# Fitting a helical minibinder to an Fe-S cluster protein

A tyrosine stands out from a helix near the N terminus of this target, with leucines and glutamates around it. It offers a binder both an aromatic face to lean against and a hydroxyl for hydrogen bonding. The target is an Fe-S cluster protein from Candidatus Magasanikbacteria bacterium, possibly just one domain of it.

Target sequence: MDDILYKEYILELHRNPLHKKVVPNAQMEAKEVNTSCGDEISVQIYSNTQGVIEDIGHQGQGCAISQAAVSLLTDFCLGKSVREVVNITDEEMVTMLGIHISYARKNCALLGLKALQHAITNTTI

Starting minibinder, 89 residues: GAEEEEEELEEEERALERLYEFLKEFQRRLARRANKILLAAERRGSPEEYRRVRRALLDVFFRVRRAKFRVHFALAEIERELRRARRQQ

Co-folded model of the target and the binder:
């Protein structure tokens, strides 16, 4: 249990998020809301003709966990193919965070992933 | 042929597994030592020292975690490729 550095890591991602921006000309986007706590996250994706993600971003607000998770997720996805990232599992998202997530906080951790998945599936078959 | 491709994937898998284990252990040691360093800086009561130490440790921690997860995901991709290659035999 390495609480100090892990806590500082999550707080840093919340205070200075990665890829929190509007993505010009995004072809894929979706917004998810966690009605239990009011967290909301949108994800926007621009991919090239070969399906490689050239730009990705998120907007919204929420707890430190949800914001840190979507920062890490979007950073991971940049440069990968849409086909690869649509298959990121709930367990992989939790692993990416690298901290213990209580059952009650699991929906916070997964909110950005749901937005990403819906952004892709809403515009692809 | 297909056997040579499978052997190449298995070699890549082994190399990445070693790298993953190294990064995992490095991350663990970094986190444990960082806790001690940050507690010591806090006890000395210098907010400037705490911020400086925190920034340096976080810079390294971000890089290690980013690398570790990217290796983890690459291993999952190689496993899928190996399953496909073995089914086509």

All structures and changes in binding described here are computational predictions, and none is a measurement.

That tyrosine is the target's Tyr9. The binder's first helix lies along target Ile4, Leu5 and Tyr6, while its second runs from Glu8 and Glu12, over Tyr9, toward Phe76 and Met96. Every swap is in the binder, and each variant is built on and compared with the reference, meaning the best design up to that point.

## 1. p.Arg54Asn/p.Phe69Leu

This pair is strongly disfavored by the calculation, which finds no reliable way to seat the binder. Both positions are on the second helix. In the reference, Arg54 forms salt bridges with target Glu8 and Glu12, and Phe69 nestles among target Phe76, Glu92, Thr95 and Met96. The swaps remove a charge and an aromatic ring together, so this variant alone cannot say which loss matters.

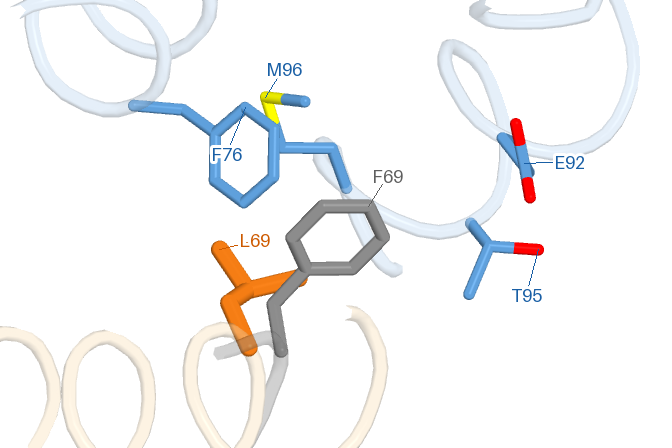
The p.Phe69Leu swap, laid onto the reference pose, by target Phe76, Glu92, Thr95 and Met96, with the old side chain gray, the new one orange and target residues blue. Throughout, dashed lines are the polar contacts of just the one model drawn; the text follows the consensus of the predictions, so the two can differ.

## 2. p.Leu38Val/p.Phe62Leu

The variant is expected to be a much weaker binder, and its placement is uncertain. Leu38, on the first helix, normally touches target Ile4, while Phe62, on the second, covers target Tyr9, Glu12 and Leu13. Both replacements are hydrophobic but smaller. They may leave gaps, though their effects cannot be separated.

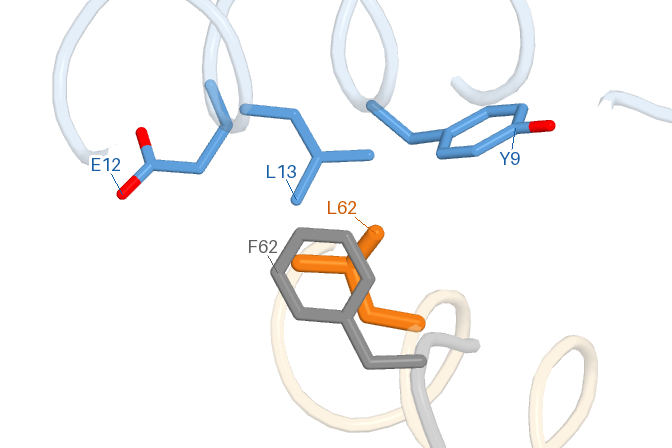
The p.Phe62Leu swap beside target Tyr9, Glu12 and Leu13.

## 3. p.Arg54Asn

On its own, this swap is heavily disfavored, again with no dependable docking. Asparagine is short and neutral, so it cannot reproduce arginine's salt bridges to target Glu8 and Glu12. Those bridges apparently outweigh any repulsion from the target's nearby Arg15. This swap would be enough to explain variant 1, which leaves the effect of leucine at 69 open.

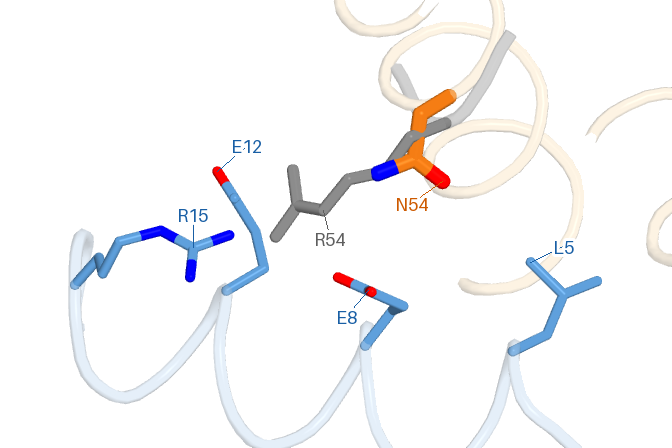
The p.Arg54Asn swap with target Leu5, Glu8, Glu12 and Arg15.

## 4. p.Arg54Tyr

Tyrosine here is also expected to give a far weaker binder, and no convincing complex emerges. It has bulk and a hydrogen-bonding group to offer target Glu8 and Glu12, but no positive charge. Since a small and a large neutral residue fare alike, charge is probably what this position needs.

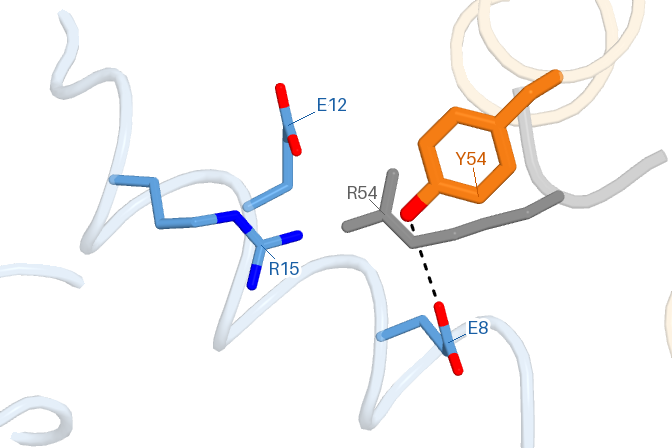
The p.Arg54Tyr swap facing target Glu8, Glu12 and Arg15.

## 5. p.Phe62Arg

The calculation strongly disfavors this variant and cannot settle on a binding arrangement. An arginine might in principle pair with target Glu12, but the phenylalanine it replaces also rests against Tyr9 and Leu13. A flexible, charged side chain is probably a poor substitute for a flat ring over that nonpolar surface.

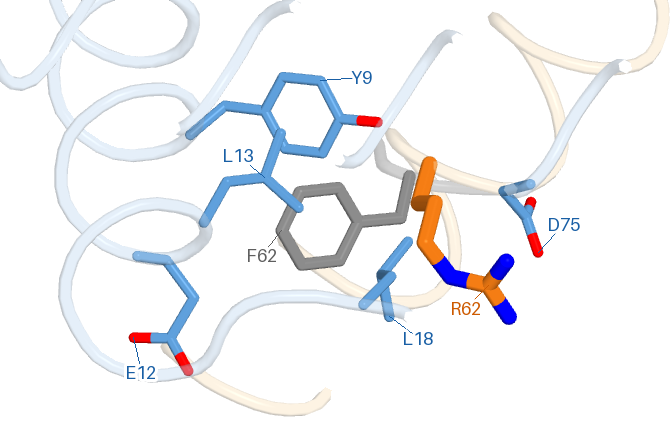
The p.Phe62Arg swap among target Tyr9, Glu12, Leu13, Leu18 and Asp75.

## 6. p.Ala76Asp

This variant is expected to be a stronger binder, and it becomes the reference. Ala76 sits late in the second helix and makes no consistent contact with the target. The aspartate comes near target Glu92, another negative charge, which would ordinarily be a liability. The contacts do not explain the gain.

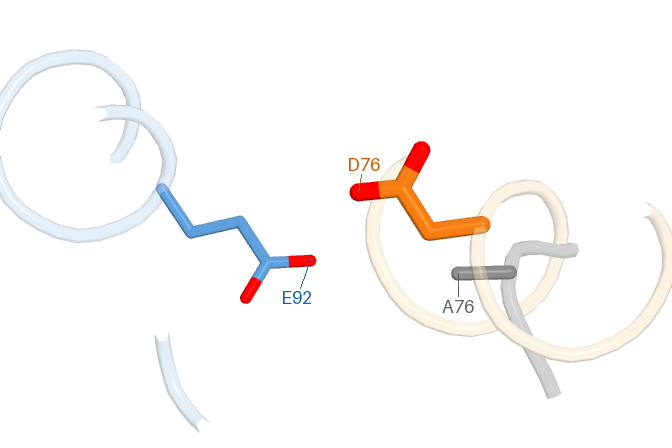
The p.Ala76Asp swap near target Glu92.

## 7. p.Arg66Lys

The calculation is essentially indifferent to this swap, so the reference keeps its arginine. Position 66, on the second helix, forms a salt bridge with target Asp75 whichever residue it holds. In this background, a positive charge on a long side chain seems sufficient.

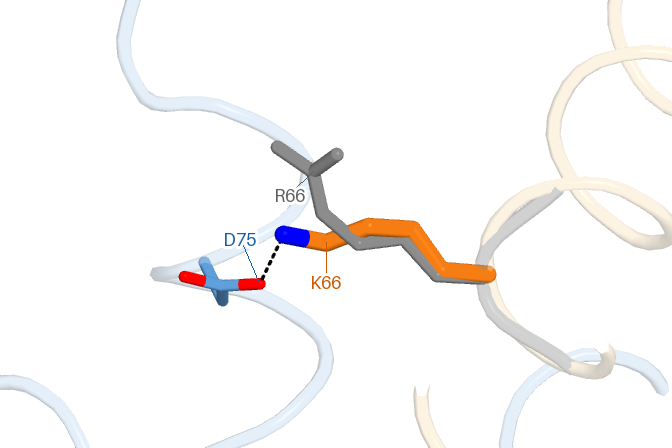
The p.Arg66Lys swap opposite target Asp75.

## 8. p.Asp76Glu

A weaker binder is expected from this swap, and Asp76 stays. Glutamate keeps the charge and adds a methylene, but it no longer sits close to target Glu92 or engages anything else consistently. Easing an apparent repulsion ought to help, so the contacts again offer no explanation. Negative charge alone does not seem to account for the preference for aspartate.

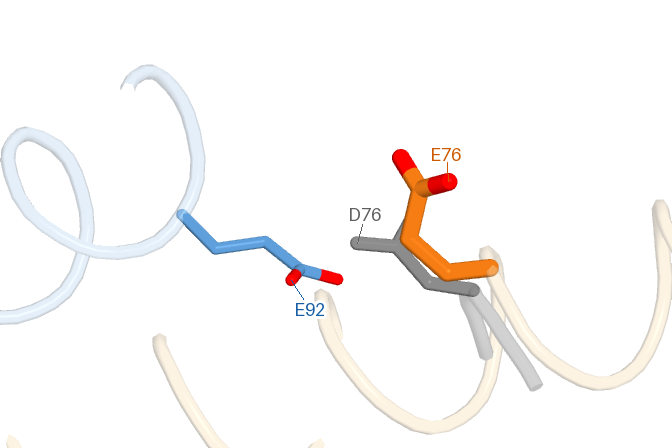
The p.Asp76Glu swap with target Glu92.

## 9. p.Leu58Ala

Alanine at 58 is disfavored by the calculation. From the second helix, leucine reaches target Leu5, Glu8, Tyr9 and Glu12, whereas alanine touches only Leu5 and Tyr9.

The binder also shifts. Its first helix picks up contacts with target Met1 and Asp2, but Ala34 leaves target Leu5, and Asn35 loses its hydrogen bonds to the backbone of target Ile4 and Leu5. Leucine's bulk probably helps hold both helices in register.

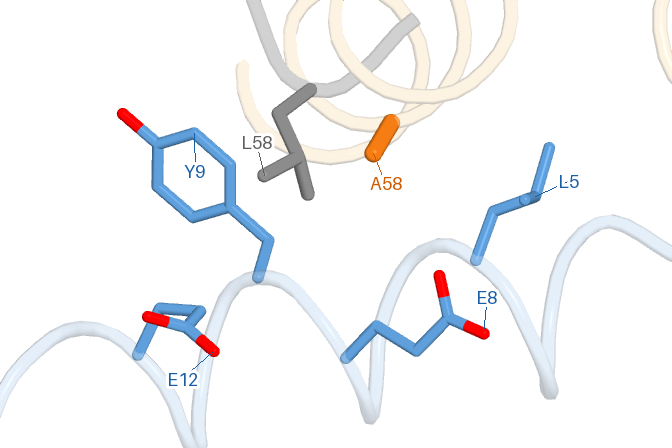
The p.Leu58Ala swap against target Leu5, Glu8, Tyr9 and Glu12.

## 10. p.Asn35Val/p.Arg66Tyr

Together these are expected to make a much weaker binder, one that cannot be placed with any certainty. Valine's side chain cannot make the hydrogen bonds that Asn35 offers the backbone of target Ile4 and Leu5. Tyrosine cannot replace the salt bridge from Arg66 to target Asp75. Each helix gives up a polar anchor, and either loss, or both, could be responsible.

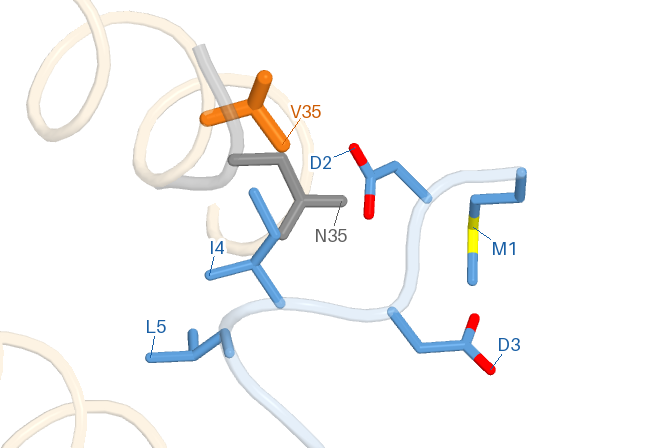
The p.Asn35Val swap, laid onto the reference pose, beside target Met1, Asp2, Asp3, Ile4 and Leu5.

## 11. p.Phe69Asn

The calculation disfavors this swap. Asparagine stays against target Met96 and gains a hydrogen bond to its backbone, but gives up the ring's contacts with target Phe76, Glu92 and Thr95. Farther away, binder Tyr50 meets target Glu8, while binder Leu39 leaves target Ile4. The new hydrogen bond seems poor compensation for the broad surface that phenylalanine covers.

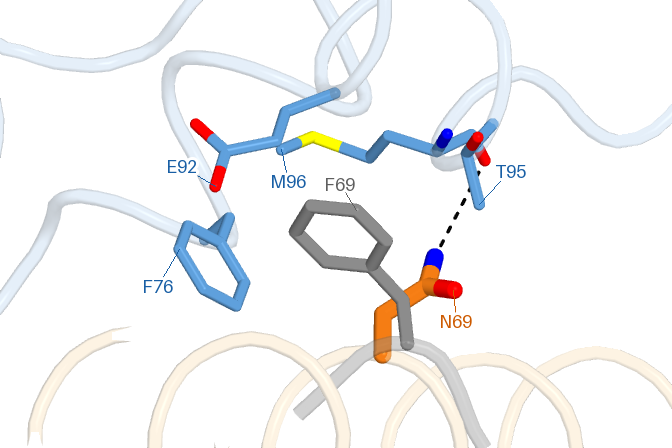
The p.Phe69Asn swap with target Phe76, Glu92, Thr95 and Met96.

## 12. p.Ala34Leu/p.Arg80Ser

This combination is expected to be a far weaker binder. On the first helix, Leu34 touches target Leu5 just as alanine does. Late in the second, Arg80 only grazes target Glu92, and serine has no lasting partner.

New contacts form with target Asp2 and Leu72, but binder Asn35 loses its backbone hydrogen bonds and binder Leu38 comes off target Ile4. The larger residue at 34 may be wedging the first helix away, although a contribution from Ser80 cannot be excluded.

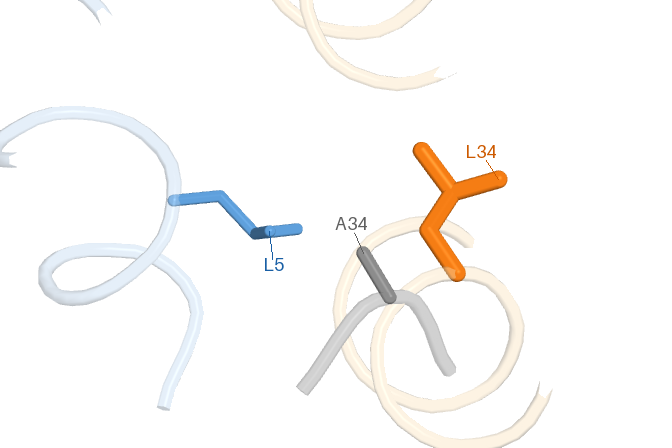
The p.Ala34Leu swap next to target Leu5.

## 13. p.Arg65Gln/p.Phe69Leu

The pair is disfavored by the calculation. Arg65, on the second helix, lies against target Tyr9 and hydrogen bonds to it and to the backbone of Met96. Glutamine bonds to the backbone of target Thr95 and Met96 but loses Tyr9. One turn along, Leu69 retains only Met96 from the phenylalanine's partners. Both side chains cover less of the target, a plausible cause that cannot be pinned on either alone.

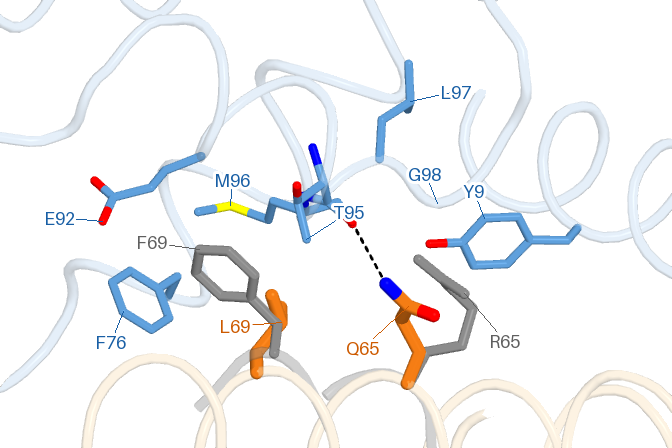
The p.Arg65Gln/p.Phe69Leu swaps with target Tyr9, Phe76, Glu92 and Thr95 through Gly98.

## 14. p.Leu58Asn

Asparagine at 58 is sharply disfavored, leaving no trustworthy model of the complex. It is close to leucine in size, but would put a polar amide where leucine meets target Leu5, Glu8, Tyr9 and Glu12. Since alanine costs less, burying a polar group here seems more harmful than leaving a gap.

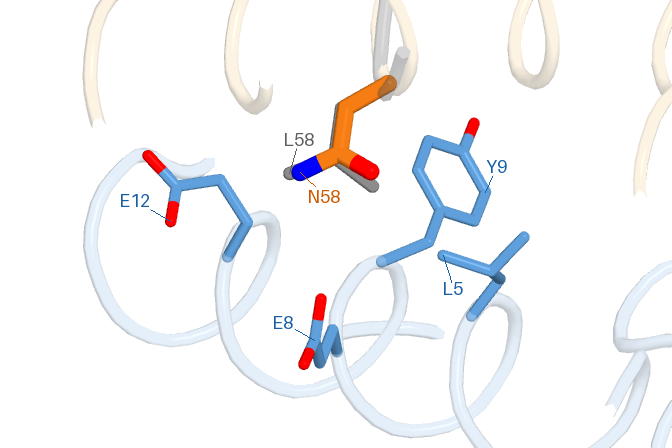
The p.Leu58Asn swap amid target Leu5, Glu8, Tyr9 and Glu12.

## 15. p.Ala31Val/p.Arg70Glu

The calculation favors this pair, and both swaps join Asp76 in the reference. On the first helix, Ala31 only brushes target Leu5, whereas valine settles against Tyr6. On the second, Arg70 sits near the target's positive Lys80. Glutamate turns that mismatch into a salt bridge and keeps the contact with target Phe76.

Elsewhere, binder Arg65 reaches target Gly98, binder Arg66 now lies against target Phe76 and near Lys80, and binder Leu58 lets go of target Leu5. Both swaps make chemical sense, so neither can claim the gain alone.

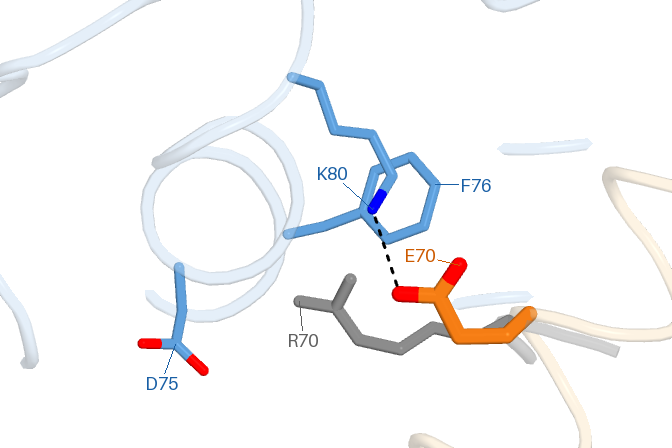
The p.Arg70Glu swap with target Asp75, Phe76 and Lys80.

## 16. p.His72Tyr

Predicted binding is about unchanged, and the histidine stays. His72, on the second helix, touches target Thr95. Tyrosine extends that contact to Glu92, and binder Arg65 gains a hydrogen bond to the backbone of target Leu97. Extra contact at this edge of the site apparently adds little.

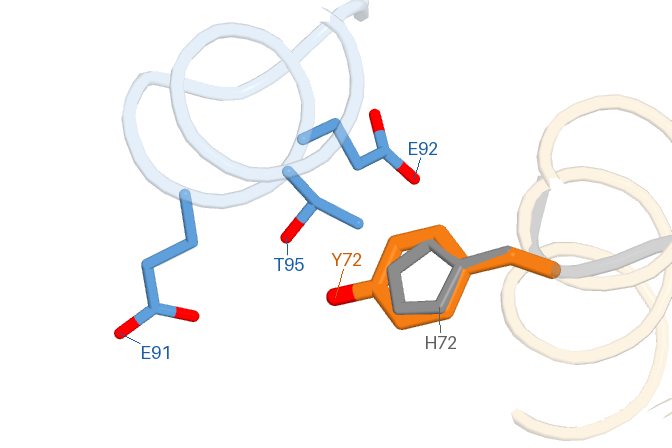
The p.His72Tyr swap by target Glu91, Glu92 and Thr95.

## 17. p.Val31Tyr

With tyrosine at 31, the design is expected to be a stronger binder, and it takes over as the reference. Valine's contact with target Tyr6 gives way to a ring lying against Asp3 and Leu5, with a hydrogen bond to Asp3. That mix of polar and nonpolar chemistry probably suits a spot where an acidic loop residue borders a hydrophobic helix face.

The neighbors adjust too. Binder Gln27 and Phe61 leave target Tyr6 for Gly98 and Ile99, respectively, while binder Arg65 gains target Leu72 and loses a hydrogen bond to the Thr95 backbone. Some of the benefit may come from this rearrangement.

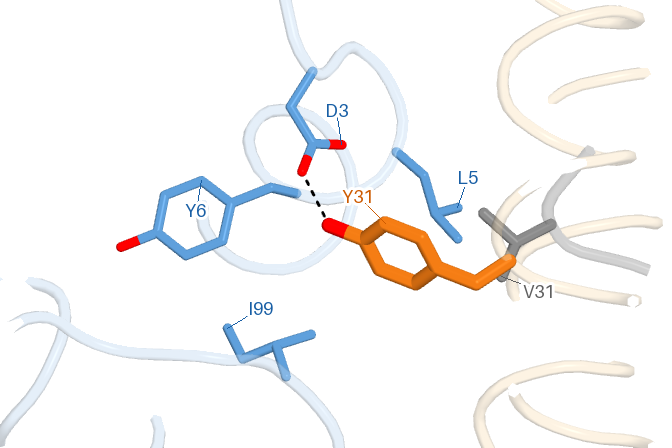
The p.Val31Tyr swap among target Asp3, Leu5, Tyr6 and Ile99.

## 18. p.Arg66Lys

In this background the swap is disfavored by the calculation. Lysine keeps the salt bridge to target Asp75, as in variant 7, but Arg66 now also rests against target Phe76, and lysine does not. Losing that contact probably explains the difference, even though lysine avoids arginine's closeness to target Lys80. A swap that is neutral in one design can carry a cost in another.

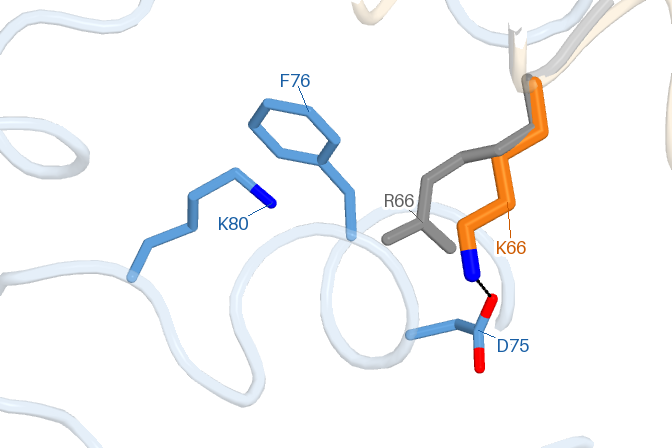
The p.Arg66Lys swap with target Asp75, Phe76 and Lys80.

## 19. p.Arg55Ile

This variant is expected to bind about as well as the reference, and it is not carried forward. Arg55, on the second helix, forms a salt bridge with target Glu12, while isoleucine has no regular contact with the target. The bridge seems dispensable, perhaps because binder Arg54 already pairs with the same glutamate.

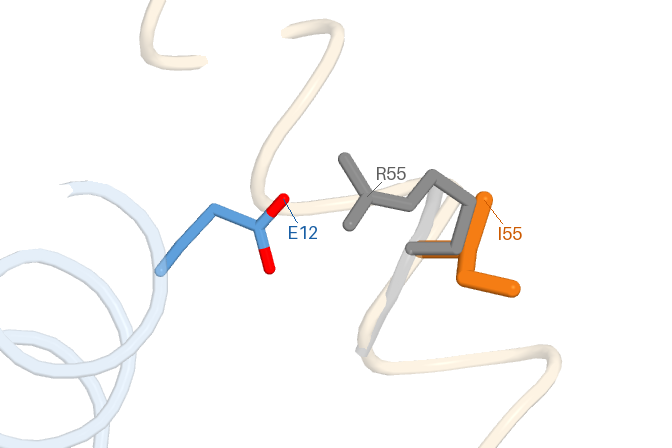
The p.Arg55Ile swap near target Glu12.

## What this target wants from a binder

The best design overall is variant 17, which differs from the start by p.Ala31Tyr/p.Arg70Glu/p.Ala76Asp. It is expected to be a much stronger binder than the starting design, and its interface is modelled with confidence.

Final sequence: GAEEEEEELEEEERALERLYEFLKEFQRRLYRRANKILLAAERRGSPEEYRRVRRALLDVFFRVRRAKFEVHFALDEIERELRRARRQQ

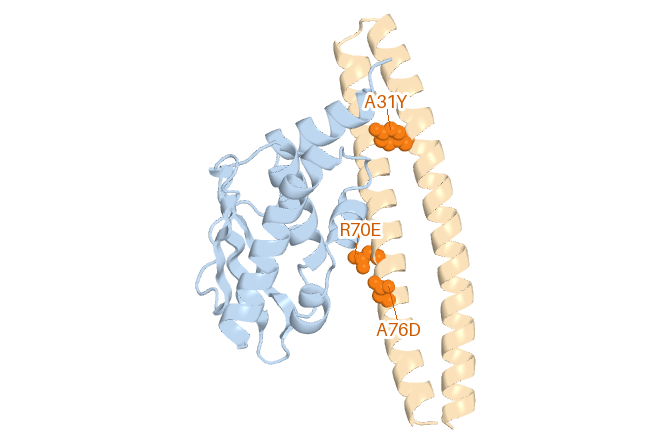
The whole final complex, with the target pale blue, the binder pale orange and the side chains that differ from the start as orange spheres.

The predictions favor a hydrophobic center on the binder's second helix: leucine at 58 and phenylalanine at 62 around target Tyr9, and phenylalanine at 69 between target Phe76 and Met96. Around that center they favor matched charges, above all Arg54 facing target Glu8 and Glu12. Arginine at 66 suits target Asp75 and Phe76, and glutamate at 70 complements target Lys80, though it is only tested alongside another swap.

On the first helix, the calculation prefers a tyrosine at 31 that reaches target Asp3 and Leu5. Keeping Ala34 small, Asn35 able to bond to the target backbone, Leu38 large and Arg65 long also looks sensible, but that evidence comes from paired swaps. Aspartate at 76 is favored for reasons the contacts do not reveal, while positions 55 and 72 tolerate the swaps tried.

The predictions argue most clearly against removing the charge at 54, shrinking the side chain at 58, or putting polar or charged side chains at 58, 62 and 69.